User: The target is a DUF3293 domain-containing protein from Idiomarina: MIVDSELLKAYKNTNYTILARPELCVRIGEAELALREIYPGYSSFCIVTAYNPKSKKTPEADNRRASQRLLQRLKSMSDAHLCAKTVAEDPQQKWPDERGFLVANLSKQDALALGQEFSQHAIVWLQEPRFRAEILICDEV
The starting design is this minibinder: VEEWLYEAYRALKRLLRRAERNGDENVLAILYPIYLRVVRLILADDERRESDDVDDDDDEEFERDARKFRRDLRRFFADLAQ

A model of the two together, with the target as the first chain:
């Protein structure tokens, strides 16, 4: 799939809030070393969502049902550690908030496959040494 | 104690974002240990406040350590503003 420059701009403008204590707010390209303090012992994290599959605005009830399916999928994965709920916010409010999950310990390949399973174009990936948030494109896997 | 910790957290996050944009590795090396210590104190404060089992000695030690760090941090921000 050819990477859409408007899609990349949308990801770079998104505010990702990790609902931990303290709440961590990160944008793509920012490092978040606080993850090491809050969730010690993990070398990588991902943020995944089931909201708005295929990047199409989807009714909230359907998004919440899909999010429940994702939660159950995560609980079935023996290597996944569910750390926190997340919210992705468009500061221009052209898109409603997207709920998701911060998950530790998935391989990059498994995280990408999970995003594809829920029809997502991308996931957010954070890994050592600085846990800098980056976009991984699911459709190219 | 809790309120000043979140104020420090937010201030340090803003400074880190600026240093990241500027690629200023020297500033990052100074700010990250301070930022992470603020995060650790927030975590310790939250755990302490949610537990009924914390004894008075542990609580006083935490408060003493936090007060000292708060003073050091205020001096740091004052020096930075010059």
């Amino acid at each position: 799939m050819i990477v859409d420059s408007e899609l990349l701009k949308a990801y770079k403008n998104t505010n990702y809030t990790i609902l931990a204590r303290p709440e961590l707010c990160v944008r793509i390209g920012e490092a978040e070393l606080a993850l090491r303090e809050i969730y010690p012992g993990y070398s990588s994290f991902c943020i995944v969502t089931a909201y708005n599959p295929k990047s199409k605005k989807t009714p909230e009830a359907d998004n919440r049902r899909a999010s429940q399916r994702l939660l159950q999928r995560l609980k079935s994965m023996s290597d996944a550690h569910l750390c926190a709920k997340t919210v992705a916010e468009d500061p221009q409010q052209k898109w409603p908030d997207e709920r998701g999950f911060l998950v530790a310990n998935l391989s990059k390949q498994d995280a990408l496959a999970l995003g594809q399973e829920f029809s997502q174009h991308a996931i957010v990936w954070l890994q050592e040494p600085r846990f800098r948030a980056e976009i991984l494109i699911c459709d190219e896997v | 104690v809790e309120e000043w910790l979140y104020e420090a957290y937010r201030a340090l996050k803003r400074l880190l974002r600026r240093a990241e944009r500027n690629g200023d590795e020297n500033v990052l090396a100074i700010l990250y240990p301070i930022y992470l210590r603020v995060v650790r104190l927030i975590l310790a404060d939250d755990e302490r406040r949610e537990s009924d089992d914390v004894d008075d000695d542990d609580d006083e030690e935490f408060e003493r350590d936090a007060r000292k760090f708060r003073r050091d941090l205020r001096r740091f921000f004052a020096d930075l503003a010059q």
How does it sit?

Advisor: It binds through two helices in the model. On helix 1, Y6 and Y9 lie against the target's P22, while K13, R17 and E20 pair with the target's E32, E30 and R132. On helix 2, Y32, Y35, L36, V39 and L43 cover the target's helical L33, A34, E37 and I38, and R40 forms a salt bridge with E37. All structures and binding effects here are evaluated by computer, not measured. The best design so far serves as the reference.

User: Would you expect R40I to help this binder engage the target?

Advisor: No, it should hinder engagement severely. R40 packs against the target's E37 and balances its charge. Isoleucine is shorter and uncharged, and the variant has no reliable pose, suggesting that this pairing is an anchor.

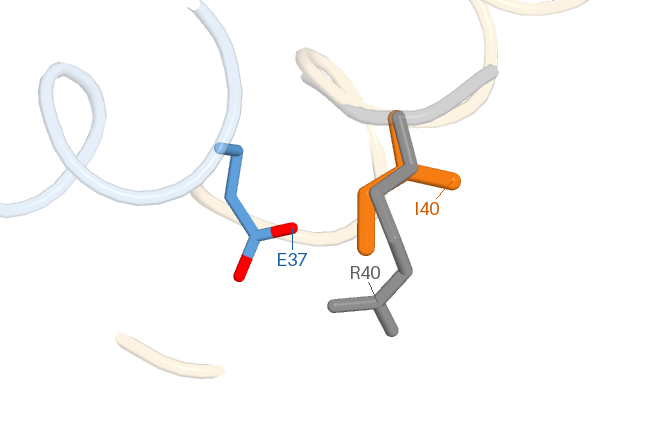
R40I beside the target's E37, with the old side chain gray, the new one orange and target residues blue. These views use one predicted model apiece and draw its polar contacts as dashes; some don't hold up in repeat predictions, and the text doesn't count them.

User: Is the K13I variant a better binder than the reference?

Advisor: No, it is predicted to be poorer. Isoleucine loses the salt bridge and only grazes the target's E32. The binder's R17 picks up that acid and the backbone of target A31, apparently without making up the loss.

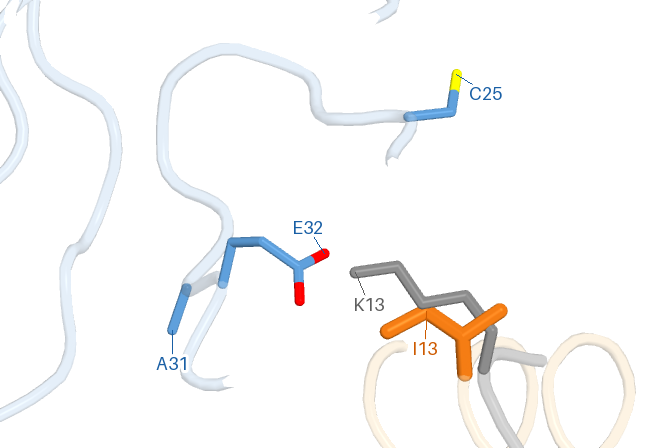
K13I with the target's C25, A31 and E32.

User: Does L28Y undermine what the reference does well?

Advisor: Yes, predicted binding falls sharply, with no dependable pose. L28, on helix 2, only brushes the target's R130, so lost contacts explain little. The larger ring may not fit.

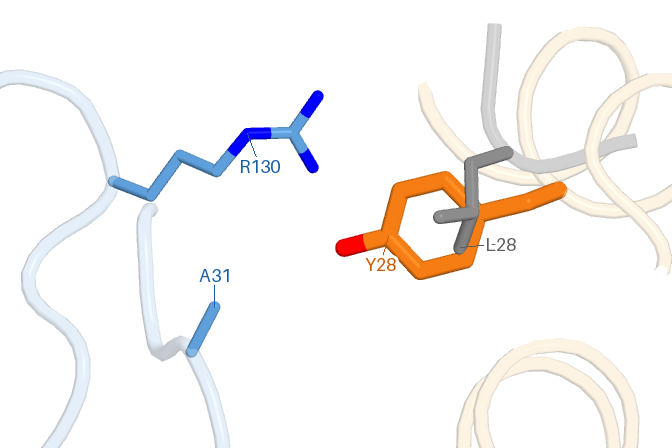
L28Y near the target's A31 and R130.

User: Should E2A, Y6S, K68A and F77L together help engagement?

Advisor: No, modelled engagement seems unaffected. Serine gives up Y6's packing on the target's P22, which therefore looks dispensable. The other positions, near the N-terminus and on helix 3, have no lasting target contact.

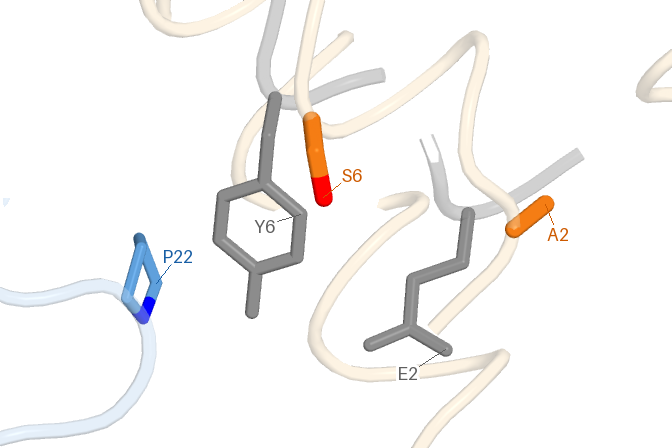
Y6S and E2A, shown with the target's P22.

User: Does V39R make a better binder?

Advisor: No, a far poorer one in the prediction. V39 rests on the target's small A34, in the middle of the interface. A long, charged arginine probably lacks room there, and no convincing pose emerges.

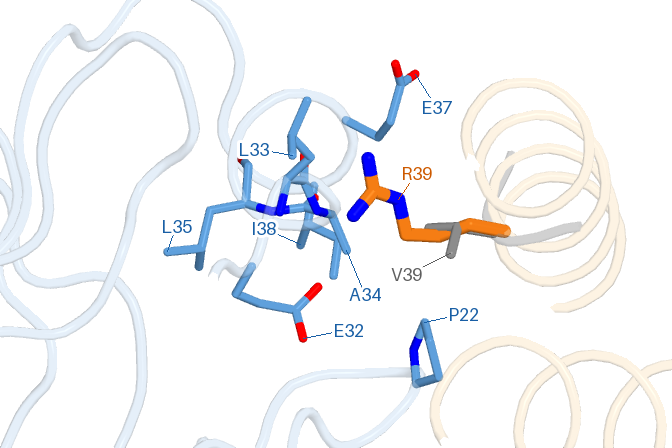
V39R laid onto the earlier design's pose, with target residues including L33, A34, E37 and I38.

User: Do Y6R, L28Q, Y32M and L43K undermine the reference?

Advisor: No, the variant is predicted to keep pace. M32 still packs on the target's L33, and K43 keeps I38 but leaves E37. R6 and Q28 make no stable contact, and the binder's Y9 slips off target L24. Its L36 gains target A34, and V39 gains P22 and I38, perhaps compensating.

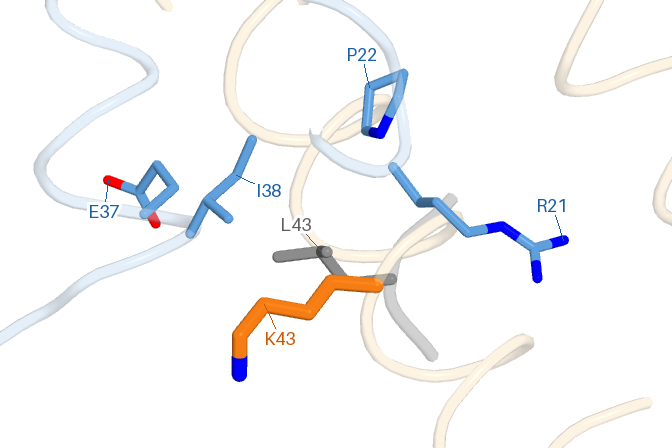
L43K with the target's R21, P22, E37 and I38.

User: Would you expect Y9H to help engagement?

Advisor: Yes, it should help, and it becomes the reference. The smaller ring keeps the target's P22 but loses L24 and a hydrogen bond to the E23 backbone, while the binder's V39 gains target E37. These contacts don't readily explain the improvement.

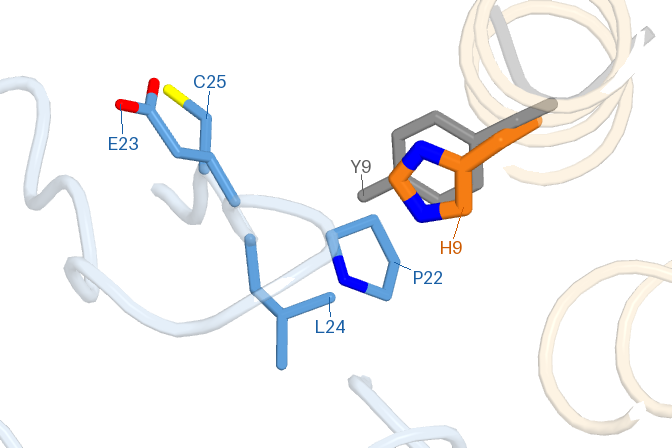
Y9H beside the target's P22, E23, L24 and C25.

User: Is a variant with K13F, R17K, E25Q and L36K a better binder?

Advisor: No, it is predicted to be much poorer, without a trustworthy pose. Phenylalanine cannot replace K13's salt bridge to target E32. Lysine may not reproduce R17's bonds to the target's E30 and C25 backbone, and K36 brings charge to the target's hydrophobic L33. E25 only skims target R130. Blame can't be divided, though losing K13 hurts by itself.

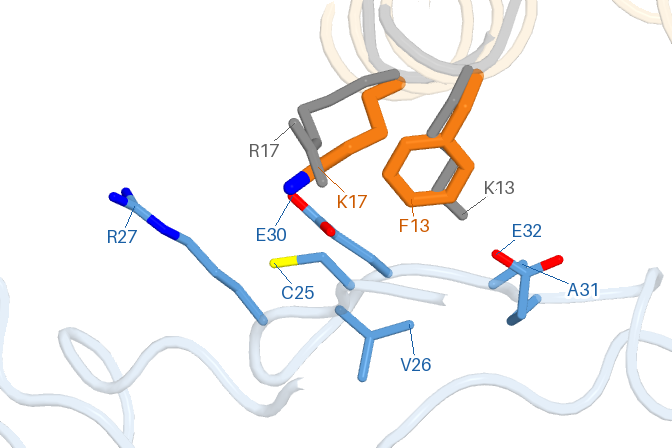
K13F and R17K laid onto the earlier design's pose, with target residues including C25, E30 and E32.

User: Do Y6L, R17I, I42V and L43E undermine the reference?

Advisor: Yes, heavily in the model, which finds no reliable pose. Isoleucine removes R17's salt bridge to target E30, and E43 would put an acid beside the target's E37. Y6 and I42, both touching target P22, also shrink. The charge changes are plausible causes, but neither is isolated.

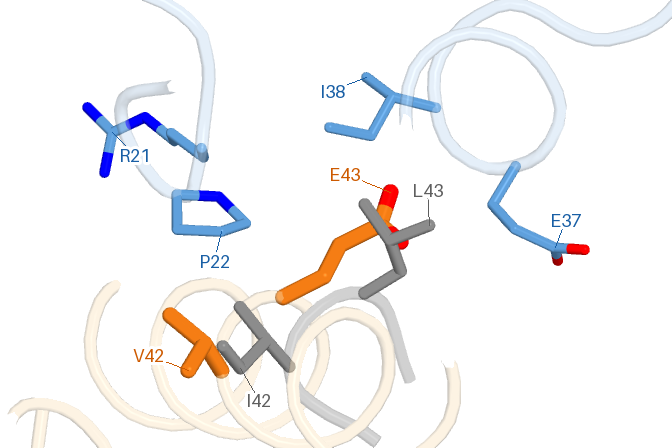
L43E and I42V with the target's R21, P22, E37 and I38.

User: Should R40F help the binder engage?

Advisor: No, it should greatly hinder engagement. Like isoleucine, phenylalanine cannot form a salt bridge with the target's E37, and the pose again becomes uncertain. Hydrophobic bulk seems no substitute for arginine.

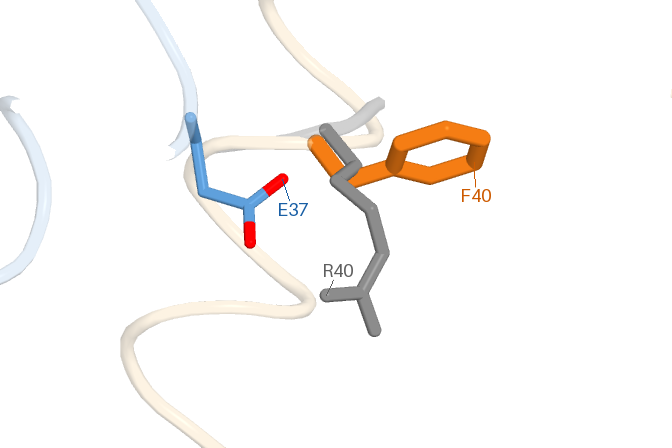
R40F beside the target's E37.

User: Do W4Y, Y32E, L36V and E50R give a better binder?

Advisor: No, the two are predicted to be on par. The binder's new E32 keeps target L33 and adds a salt bridge to R130, while V36 touches target E37 as well as L33. Positions 4 and 50 have no persistent contact here. Gains and costs could be cancelling.

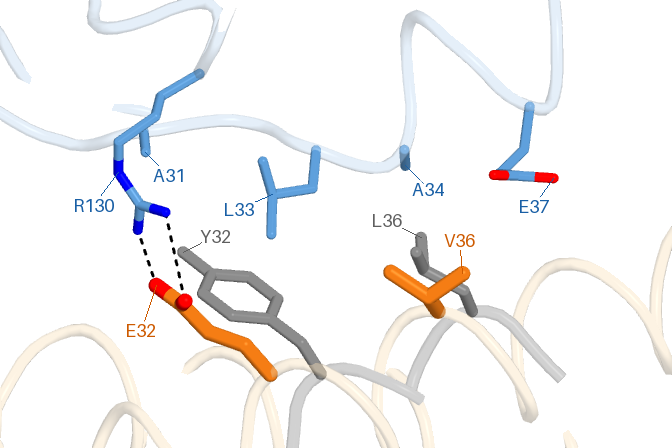
Y32E and L36V with the target's A31, L33, A34, E37 and R130.

User: Does Y32Q undermine the reference?

Advisor: No, it is expected to keep pace. Glutamine still packs on the target's L33, so the aromatic ring seems unnecessary. The binder's E20 also comes against target E30, without evident benefit.

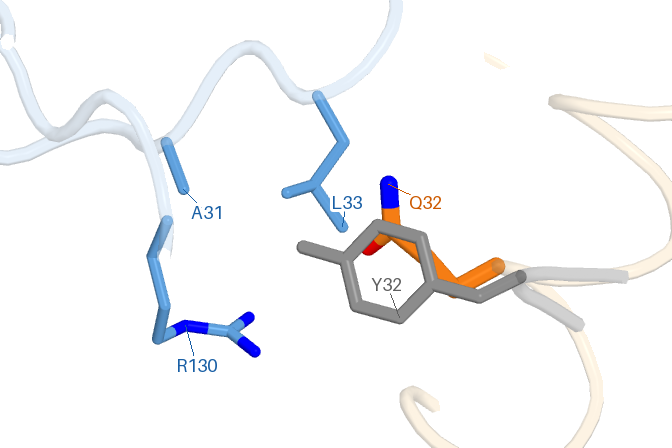
Y32Q near the target's A31, L33 and R130.

User: Would R49Q help engagement?

Advisor: No, predicted engagement seems unaffected. At this position on helix 2, neither side chain holds a contact with the target.

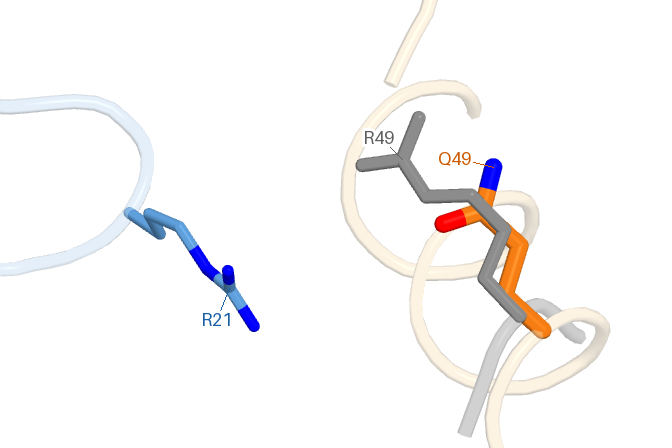
R49Q, shown with the target's R21.

User: Is Y32E alone a better binder than the reference?

Advisor: Yes, it is predicted to be better, and it is carried forward. Glutamate preserves the packing on target L33 and adds the salt bridge to R130. Similarly sized but neutral glutamine brings no gain, which points to the charge. The accompanying changes in the earlier combination may have masked this benefit.

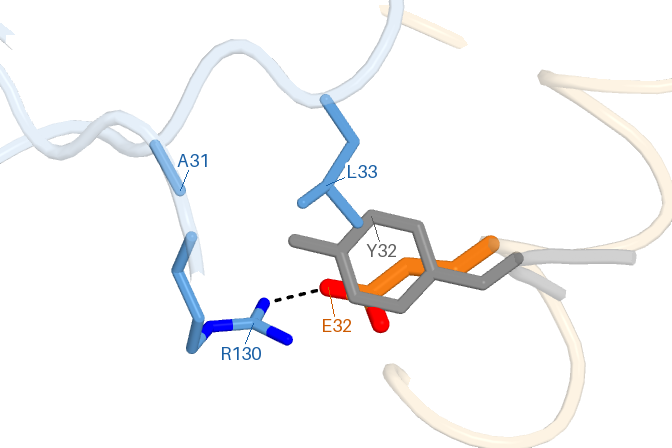
Y32E near the target's A31, L33 and R130.

User: Do Y6Q, H9F, L16I and L36V undermine this new reference?

Advisor: No, they are predicted to build on it, and all are kept. F9 packs on the target's L24 as well as P22, a hydrophobic pair suited to its ring. V36 adds target E37 to its contact with L33. Q6 lets go of the target's R21 and P22, and position 16 stays out of contact. No single change can take the credit.

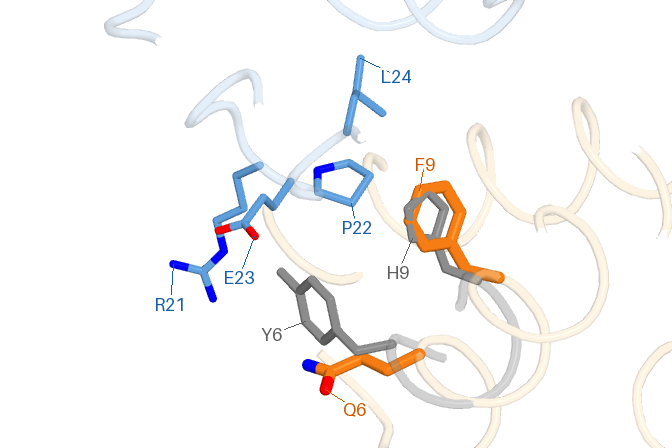
H9F and Y6Q with the target's R21, P22, E23 and L24.

User: Would you expect I34L to help engagement?

Advisor: No, it looks unaffected in the model. This exchanges similar hydrophobic side chains on helix 2, neither engaging the target.

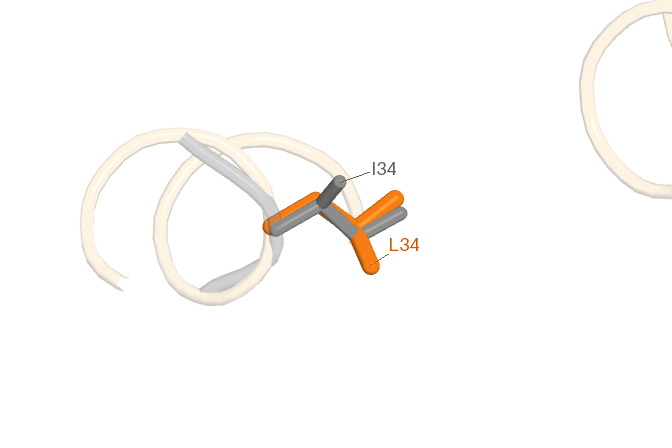
I34L, with no target residue close enough to draw.

User: Does R18E make a better binder?

Advisor: No, they are on par in the prediction. Unlike its neighbour R17, this helix 1 position has no regular target partner, which probably explains why reversing its charge is tolerated.

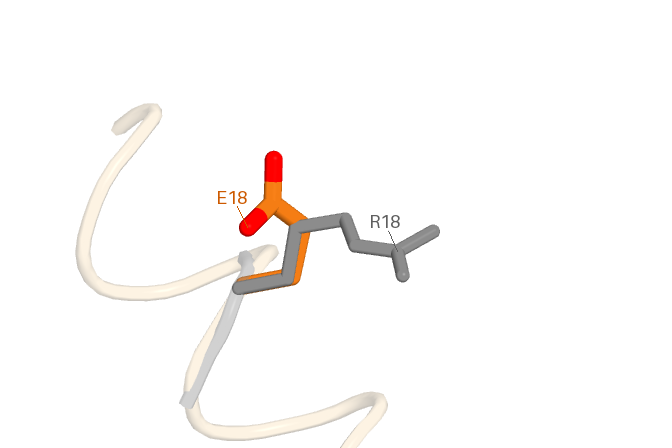
R18E, with no target residue near enough to show.

User: Does D46W undermine the reference?

Advisor: No, it is predicted to keep pace. Tryptophan trades a salt bridge with the target's R21 for packing on R21 and P22, apparently an even exchange. The reference retains D46.

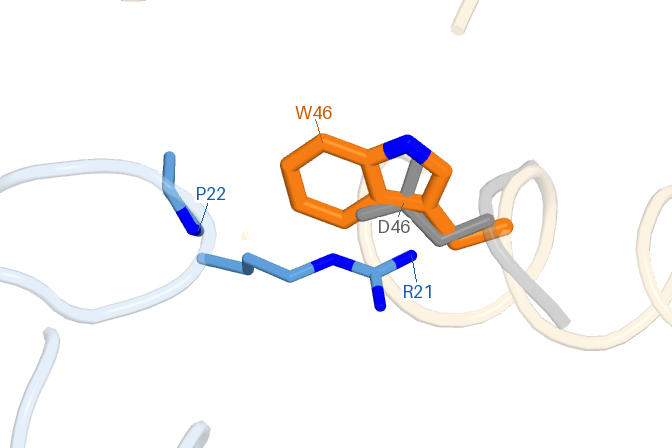
D46W beside the target's R21 and P22.

User: Which design is best overall?

Advisor: The one carrying Y6Q, Y9F, L16I, Y32E and L36V relative to the start: VEEWLQEAFRALKRLIRRAERNGDENVLAILEPIYVRVVRLILADDERRESDDVDDDDDEEFERDARKFRRDLRRFFADLAQ
It is predicted to bind far better than the starting design, with a confidently modelled interface.

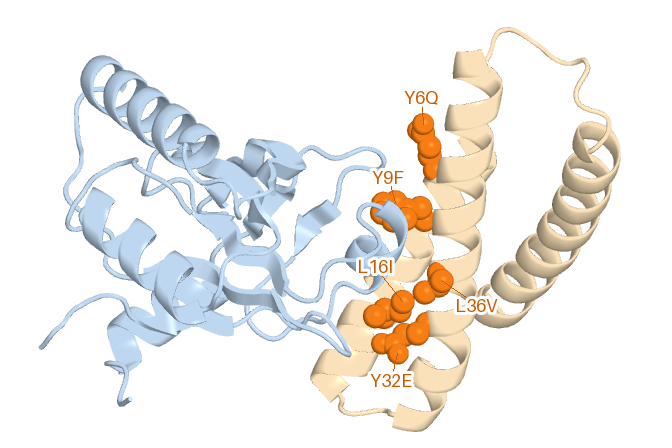
The whole final complex, with the target pale blue, the binder pale orange and side chains that differ from the start as orange spheres.

User: What does this target want from a binder?

Advisor: The predictions favor matched charges around a compact hydrophobic centre. Binder R40 against target E37 and K13 against target E32 have the most direct support, along with a glutamate at binder position 32 for target R130. R17 likely matters for target E30, although it is only changed in combinations. E20 pairs with target R132 but is never varied.

In the centre, the favored design has the binder's small V36 and V39, with Y35 and L43, covering the target's L33, A34, E37 and I38. Its F9 and I42 meet target P22, with F9 also reaching L24. Binder positions 6, 18, 34, 46 and 49 look tolerant of the changes tried.

The predictions argue against hydrophobic replacements for K13 or R40, arginine at 39 and tyrosine at 28. More tentatively, they discourage an acid at 43, next to the target's E37.